Interviewer: The target is the tail fiber assembly protein from Pseudomonas rustica: APSVTPESQFQVRTELRAAALAAIAPLQYAVDLGIAEEAEAALLNEWKKYVVDLSRIDKKPGWPTEVIWPAIPA
The starting antibody Fv, with heavy (HC) and light (LC) chains each numbered sequentially, is: VH: QVQLVQSGAEVKKPGASVKVSCKASGYTFTDYLISWVRQAPGQGLEWMGVIFYRGYTNYAQKLQGRVTMTTDTSTSTAYMELRSLRSDDTAVYYCARPDPLAFDVWGQGTTVTVSS VL: DIQMTQSPSSLSASVGDRVTITCRASEDDDILLSWYQQKPGKAPKLLIYATDLLQTGVPSRFSGSGSGTDFTLTISSLQPEDFATYYCQQDDSGYTFGQGTKLEIK

The two are predicted to dock like this:
Amino acid sequence: APSVTPESQFQVRTELRAAALAAIAPLQYAVDLGIAEEAEAALLNEWKKYVVDLSRIDKKPGWPTEVIWPAIPA
Amino acid sequence: QVQLVQSGAEVKKPGASVKVSCKASGYTFTDYLISWVRQAPGQGLEWMGVIFYRGYTNYAQKLQGRVTMTTDTSTSTAYMELRSLRSDDTAVYYCARPDPLAFDVWGQGTTVTVSS
Amino acid sequence: DIQMTQSPSSLSASVGDRVTITCRASEDDDILLSWYQQKPGKAPKLLIYATDLLQTGVPSRFSGSGSGTDFTLTISSLQPEDFATYYCQQDDSGYTFGQGTKLEIK
């Protein structure tokens, strides 16, 4: 069974950040080109906030054994 | 390897136009945007605008009306044309690829000198 | 428009020193920051993206941190090849670069 260590939780963060950056890419391109719809720009902001929250995860209560991960934007 | 190769240096007079090319290799040209960034002597970096191969563009407001960006997908080449040149357009002009939040690949730069 | 202010504007340091360069944004808008190195006559080179992610091929002595309006680039043990000008870049509305920090050998 996987153990819960700072290292294992940093790996989870790495995977979550990779997925977030992949979701950000098409939204950021639409904003850069000036063709993003209002909903797309809003979703982009939610994903950026999610990435910011992930960068702080090791400073939150419960690290590393009882981590509360930020909600994935929808 | 991923590479952006730009056309050579240009010397122009005020009122003229310049067209700089940026040839991409080592990646699928149509999957990425191309941005243009310039740097006046001794100054920082200034974003000029961005193009996608299907003709979508977005230009920096201060350059609206003077800049045109185009692509040629058959040669994987982006172009930036700046018209009505002024002496304060003297700069090194770079093409760069956003991916997605930062410019991970840069051309070598093209020096454009505008002098009377 | 978010303005980026770097400090210091120039810095002298010795090989082996720990160096920290800061970048302050005019607004807290959930900014993700990038850092670039530029040597004279060369294009900028991406070091850090998304505030703290190291670009492929960049030495691990470079690191980024920060959030809100205050961001840092750290070089943990300065090497001779690190003498350059460093720029931060914000990813919000319109790309804006800091004015640069020149790092010189002491």

Designer: Every structure and outcome here is computed, not measured.

Interviewer: What do you predict for HC Pro98 to Asp with LC Tyr95 to His?

Designer: Probably no change in engagement, so the starting design stays. HC Asp98 keeps proline's backbone hydrogen bond to target Tyr29, though its negative charge sits near target Asp32. LC His95 hydrogen-bonds to that aspartate as tyrosine does.

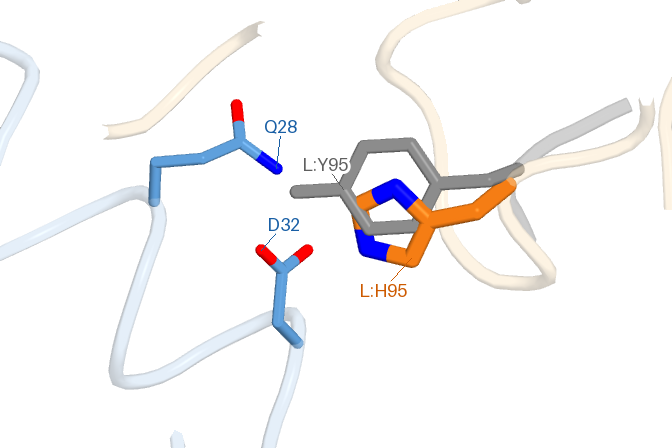
LC Tyr95 to His near target Gln28 and Asp32, with the old side chain gray, the new orange and target residues blue. Throughout, dashed lines are the polar contacts of just the one model drawn; the discussion ignores those that don't recur across predictions.

Interviewer: Would you expect HC Tyr56 to Asp to help?

Designer: No, predicted engagement seems unaffected. Both side chains rest against target Leu33, suggesting that this CDR-H2 position needs no aromatic ring.

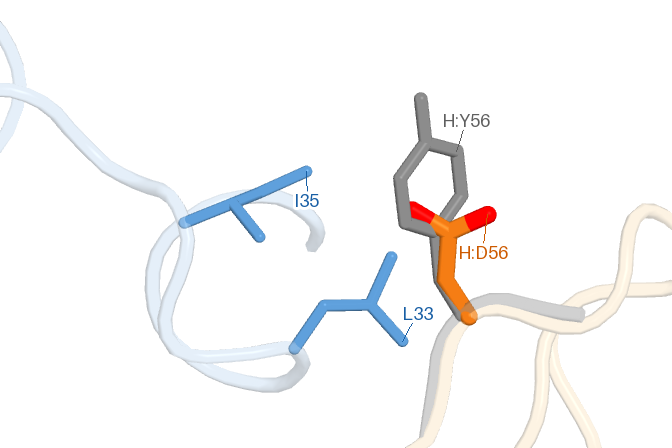
HC Tyr56 to Asp near target Leu33 and Ile35.

Interviewer: If we introduce HC Leu33 to Asn, HC Pro100 to Thr and LC Tyr49 to Met, should the binder improve?

Designer: No, expect a large decline, with no reliably placed complex. Originally, HC Leu33 lies against target Tyr29 and Leu33, and HC Pro100 against target Ala25 and Tyr29, while LC Tyr49 only grazes target Leu21. Polar replacements may suit that hydrophobic patch poorly, but the edits can't be separated.

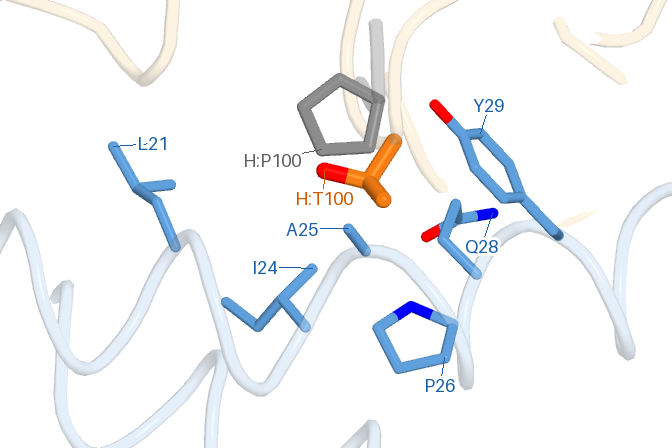
HC Pro100 to Thr, laid onto the earlier pose, near target Ala25 and Tyr29.

Interviewer: Up, down or flat: binding after HC Asn58 to Thr with LC Ile31 to Asp?

Designer: Far down, in the prediction, and the binder's placement becomes uncertain. HC Asn58 normally hydrogen-bonds to the backbone of target Asp32 and touches target Leu33. LC Ile31 brushes target Val52, where a charge might be unwelcome. Either edit could be responsible.

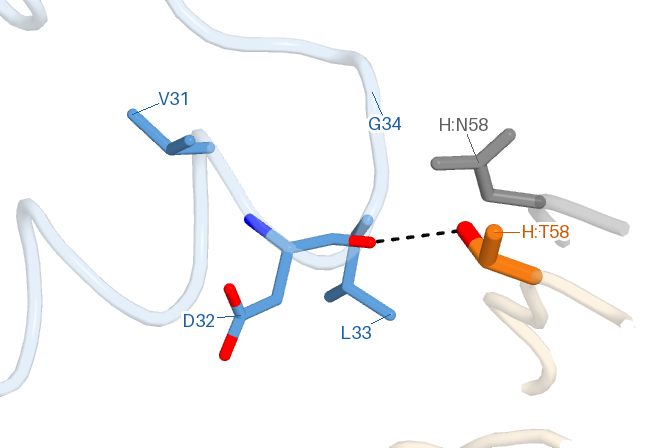
HC Asn58 to Thr near target Asp32 and Leu33.

Interviewer: Is the candidate with HC Pro98 to Met and LC Asp92 to Glu stronger or weaker than the best design so far?

Designer: Much weaker, as modelled. HC Met98 keeps the backbone bond to target Tyr29 and adds contact with target Asp32. LC Glu92 forms a salt bridge with target Lys48, which aspartate scarcely reaches. These apparent gains don't explain the drop.

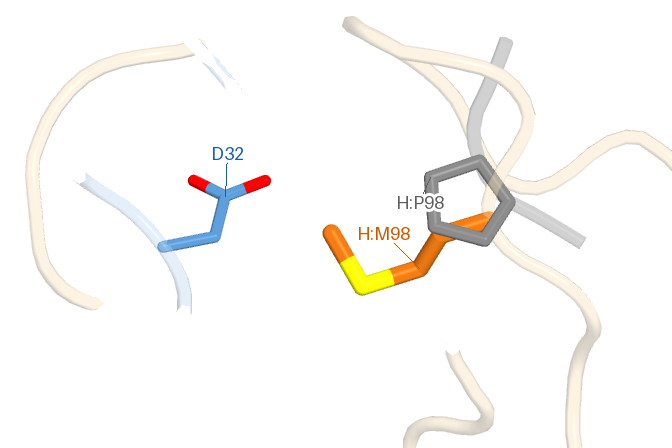
HC Pro98 to Met beside target Asp32.

Interviewer: Does HC Phe52 to Asn weaken or strengthen the association?

Designer: It is predicted to strengthen it, and this becomes the best design so far. Both CDR-H2 side chains contact target Leu33. A smaller, polar group may fit there more comfortably, though the contacts show no clear cause.

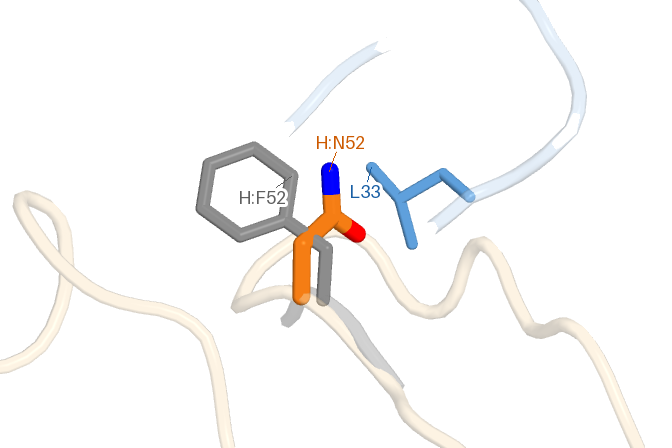
HC Phe52 to Asn beside target Leu33.

Interviewer: What is your prediction for HC Asn58 to Ser with LC Ser93 to Asp?

Designer: Probably unchanged engagement, so neither is kept. HC Ser58 still touches target Leu33 but loses the bond to target Asp32's backbone, which therefore looks dispensable. LC Asp93 gives up serine's faint contact with target Val31 and Asp32.

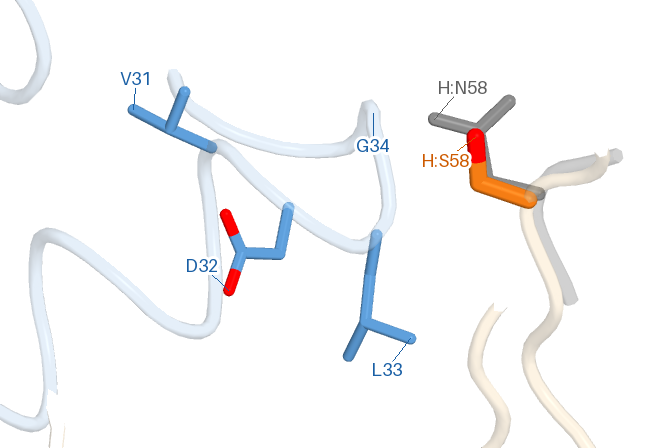
HC Asn58 to Ser near target Asp32 and Leu33.

Interviewer: Would you expect HC Leu101 to Asp to help engagement?

Designer: No, it should hinder it badly. This CDR-H3 leucine sits against Ile24 and Gln28 on a target helix. With aspartate, the binder settles differently and pairs the new charge with target Lys60. The original site appears to need a nonpolar side chain.

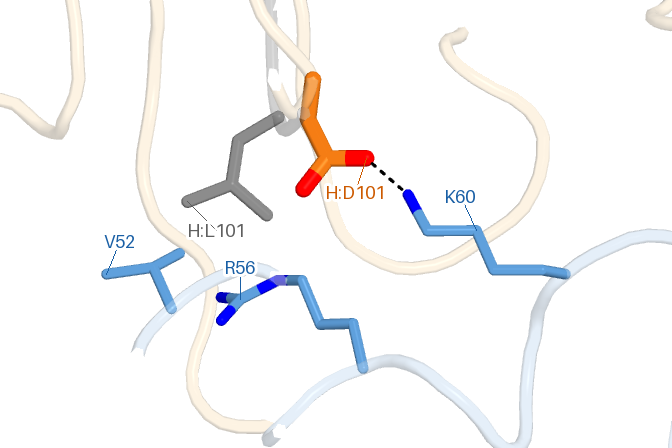
HC Leu101 to Asp, with the earlier binder overlaid on the candidate's pose, near target Val52, Arg56 and Lys60.

Interviewer: With HC Tyr32 to Glu and HC Pro98 to Val, should we expect improvement?

Designer: No, expect a decline. HC Glu32 turns a faint contact with target Tyr29 into a hydrogen bond, but HC Val98 loses the backbone bond to that residue. LC Leu53 also leaves target Arg17. The new bond apparently doesn't cover the losses.

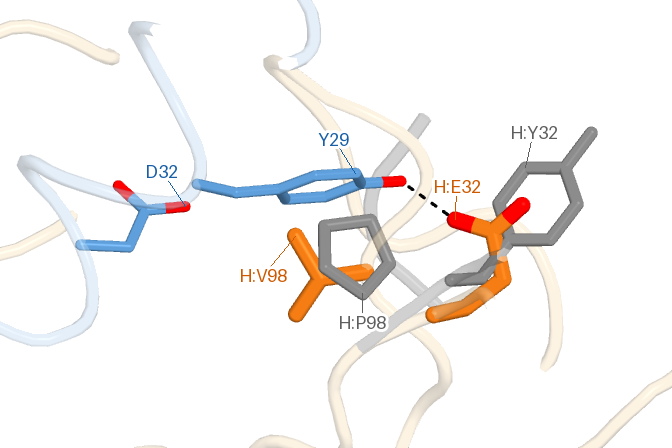
HC Pro98 to Val and HC Tyr32 to Glu near target Tyr29 and Asp32.

Interviewer: HC Thr57 to Ser with LC Leu53 to Ile: up, down or flat?

Designer: Predicted binding goes up, and both edits join the best design so far. HC residue 57 skims target Leu33 either way, and LC Ile53 in CDR-L2 lies against target Arg17 as leucine does. The contacts reveal neither why this helps nor which edit matters.

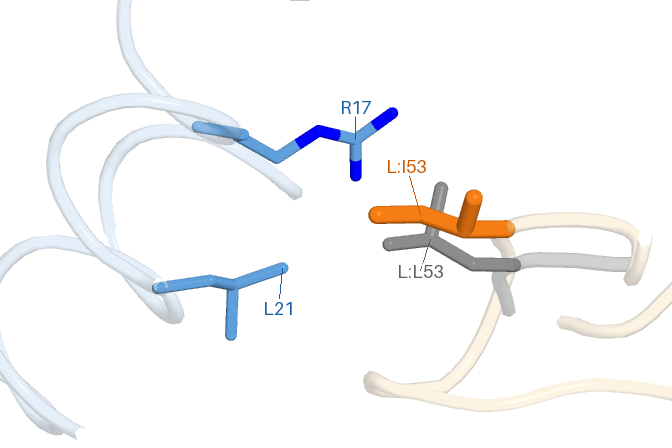
LC Leu53 to Ile near target Arg17 and Leu21.

Interviewer: Does HC Tyr56 to Phe with LC Asp52 to His make a stronger or weaker binder?

Designer: A far weaker one in the model, in another orientation. LC His52 loses aspartate's salt bridge with target Arg17. HC residue 56 moves from target Ile35 to Pro61, Gly62 and Glu66. Since it tolerates aspartate in an earlier candidate, I suspect the lost bridge, without proof.

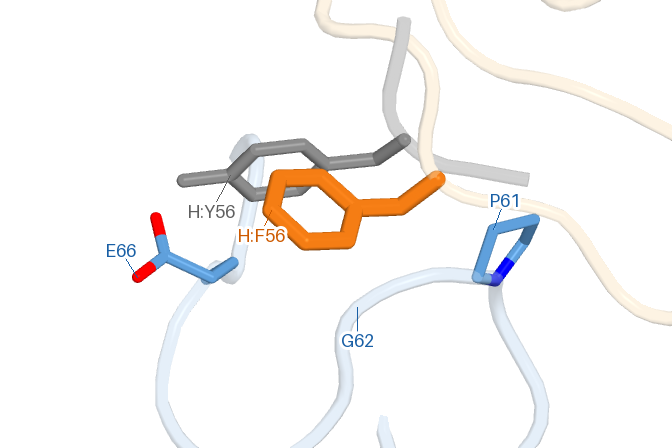
HC Tyr56 to Phe, with the earlier binder overlaid on the candidate's pose, near target Pro61, Gly62 and Glu66.

Interviewer: Do HC Leu33 to Phe and LC Asp92 to Gln weaken or strengthen the association?

Designer: They are expected to weaken it. HC Phe33 keeps leucine's partners, target Tyr29 and Leu33, while LC Gln92 newly grazes target Asn45 and Lys48. LC Tyr95 gains a hydrogen bond to target Gln28, but HC Tyr56 leaves target Ile35. The bulkier ring may disturb the fit, though it isn't tested alone.

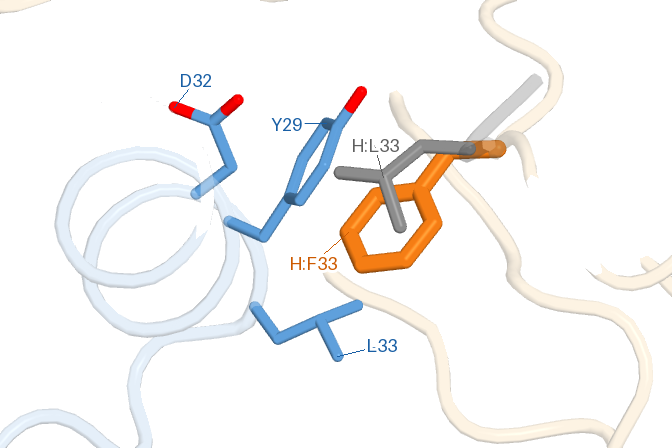
HC Leu33 to Phe near target Tyr29, Asp32 and Leu33.

Interviewer: Can you predict the consequence of HC Leu33 to Asp?

Designer: Probably much weaker engagement. The binder shifts, and this CDR-H1 residue trades target Tyr29 and Leu33 for glancing contact with target Lys60 and Pro61. Burying a charge against that hydrophobic pair is likely too costly.

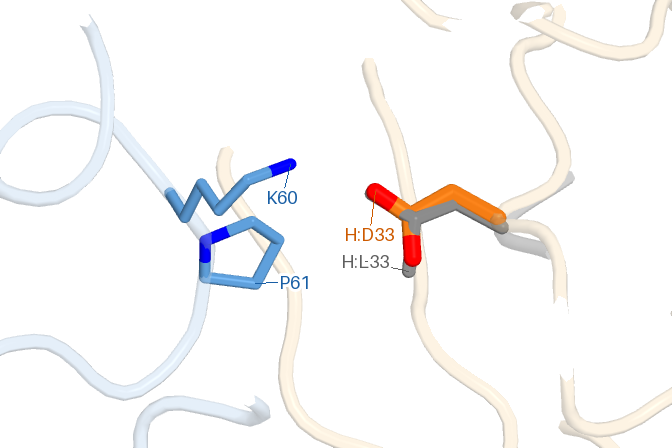
HC Leu33 to Asp, with the earlier binder overlaid on the candidate's pose, near target Lys60 and Pro61.

Interviewer: Would you expect LC Ala50 to Thr with LC Asp52 to Gln to help?

Designer: No, they should hinder engagement severely. The binder repositions, and neither new residue holds the target. Alanine's light touch on target Ser55 disappears, as does the salt bridge to target Arg17. Both candidates lacking LC Asp52 fare poorly, suggesting its charge matters, though each carries a second edit.

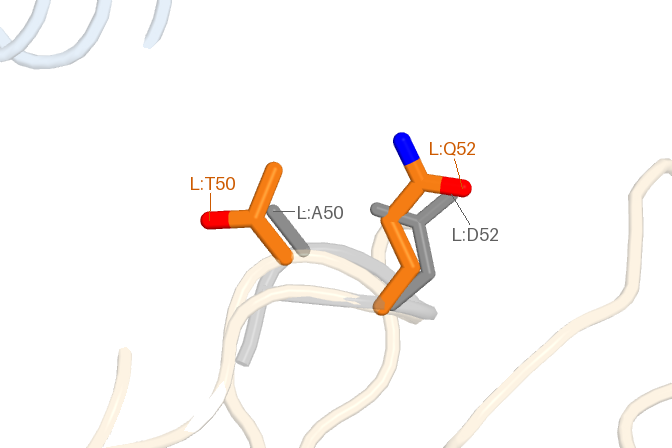
LC Asp52 to Gln and LC Ala50 to Thr, with the earlier binder overlaid on the candidate's pose and no target residue close enough to draw.

Interviewer: If we introduce HC Pro98 to Asp, HC Pro100 to Tyr and LC Asp91 to Ser, should the binder improve?

Designer: No, expect a steep decline and a different binding mode. HC Asp98 loses target Tyr29, and HC Tyr100 leaves target Ala25 and Tyr29 for Asp53, Ile57, Lys60 and Ile68. LC Ser91 loses aspartate's salt bridge and backbone bond to target Lys48. HC Asp98 is tolerated earlier, so the added bulk or the lost charge seems the likelier cause.

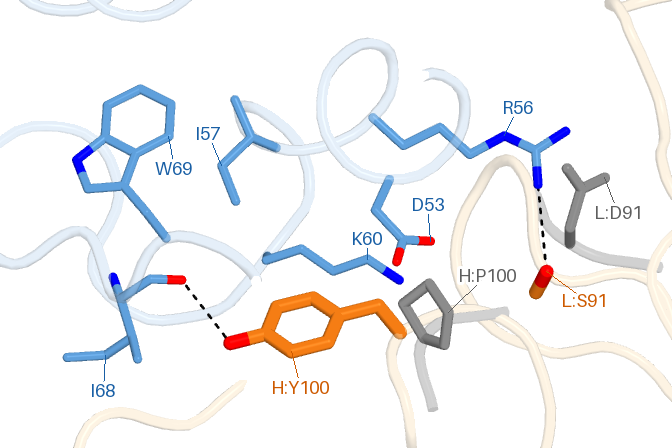
HC Pro100 to Tyr and LC Asp91 to Ser, with the earlier binder overlaid on the candidate's pose, near target Asp53, Arg56, Ile57 and Lys60.

Interviewer: Up, down or flat after HC Asn52 to Ala, HC Pro98 to Leu and HC Pro100 to Gly?

Designer: Sharply down, by prediction. HC Ala52 still meets target Leu33, and HC Leu98 keeps the backbone bond to target Tyr29. HC Gly100 bonds there too but loses proline's packing against target Ala25 and Tyr29. Removing both prolines may also loosen CDR-H3, though no single edit can be blamed.

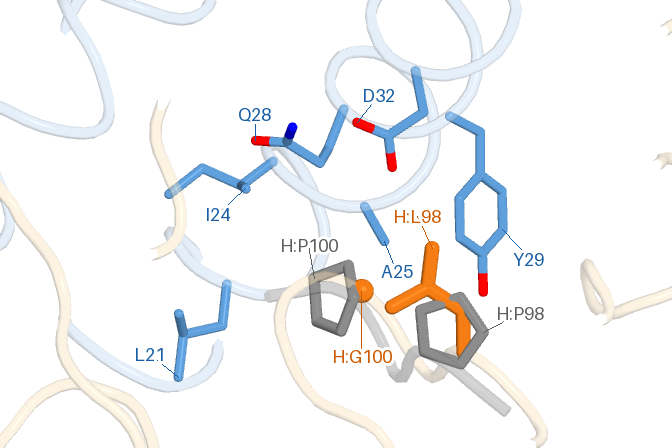
HC Pro100 to Gly and HC Pro98 to Leu near target Ala25, Tyr29 and Asp32.

Interviewer: Is the candidate with LC Asp30 to Val, LC Asp92 to Ser and LC Tyr95 to Arg stronger or weaker?

Designer: Stronger, as computed, and all three are kept. LC Arg95 in CDR-L3 replaces tyrosine's hydrogen bond to target Asp32 with a salt bridge and lies against target Gln28. LC Val30 gives up contact with target Lys49, while LC Ser92 newly brushes target Val31 and Lys48. HC Pro100 and Leu101 now reach target Leu21. The charge pairing is a plausible contributor, but the credit belongs to the set.

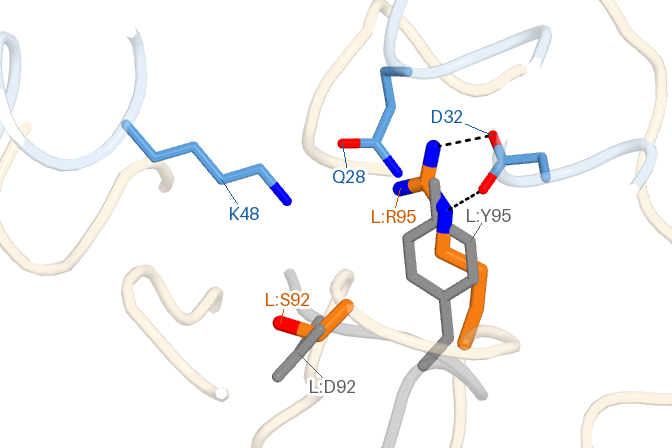
LC Tyr95 to Arg and LC Asp92 to Ser near target Gln28, Asp32 and Lys48.

Interviewer: Which design comes out best overall?

Designer: That one, with a confidently modelled interface and far better predicted binding than the start. It carries HC Asn52 and Ser57 with LC Val30, Ile53, Ser92 and Arg95: VH: QVQLVQSGAEVKKPGASVKVSCKASGYTFTDYLISWVRQAPGQGLEWMGVINYRGYSNYAQKLQGRVTMTTDTSTSTAYMELRSLRSDDTAVYYCARPDPLAFDVWGQGTTVTVSS VL: DIQMTQSPSSLSASVGDRVTITCRASEDDVILLSWYQQKPGKAPKLLIYATDILQTGVPSRFSGSGSGTDFTLTISSLQPEDFATYYCQQDSSGRTFGQGTKLEIK

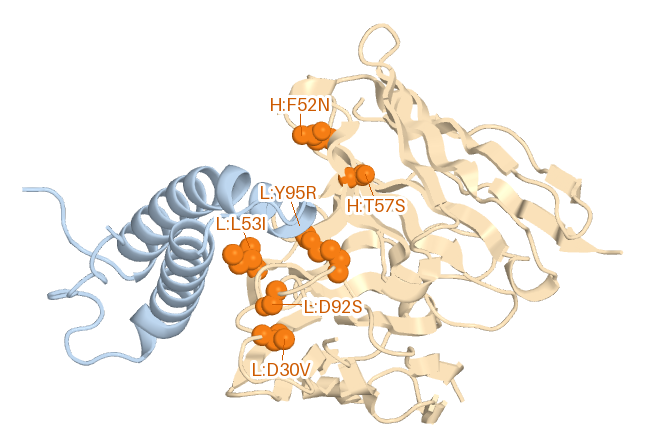
The final complex, with the target pale blue, the binder pale orange and side chains that differ from the start as orange spheres.

Interviewer: What does this target want from a binder?

Designer: The predictions favor nonpolar side chains against its Leu21, Ile24, Ala25, Tyr29 and Leu33, supplied by HC Leu33, Pro100 and Leu101, with HC Pro98 offering a backbone bond to target Tyr29. Around that patch they favor complementary charges: LC Asp52 for target Arg17, LC Asp91 for target Lys48 and LC Arg95 for target Asp32. At HC position 52 they prefer asparagine to phenylalanine, while HC positions 56 and 58 allow some variation.

They argue most directly against aspartate at HC position 33 or 101. Replacing HC Pro100, LC Asp52 or LC Asp91 also looks risky, although that evidence comes only from combined edits.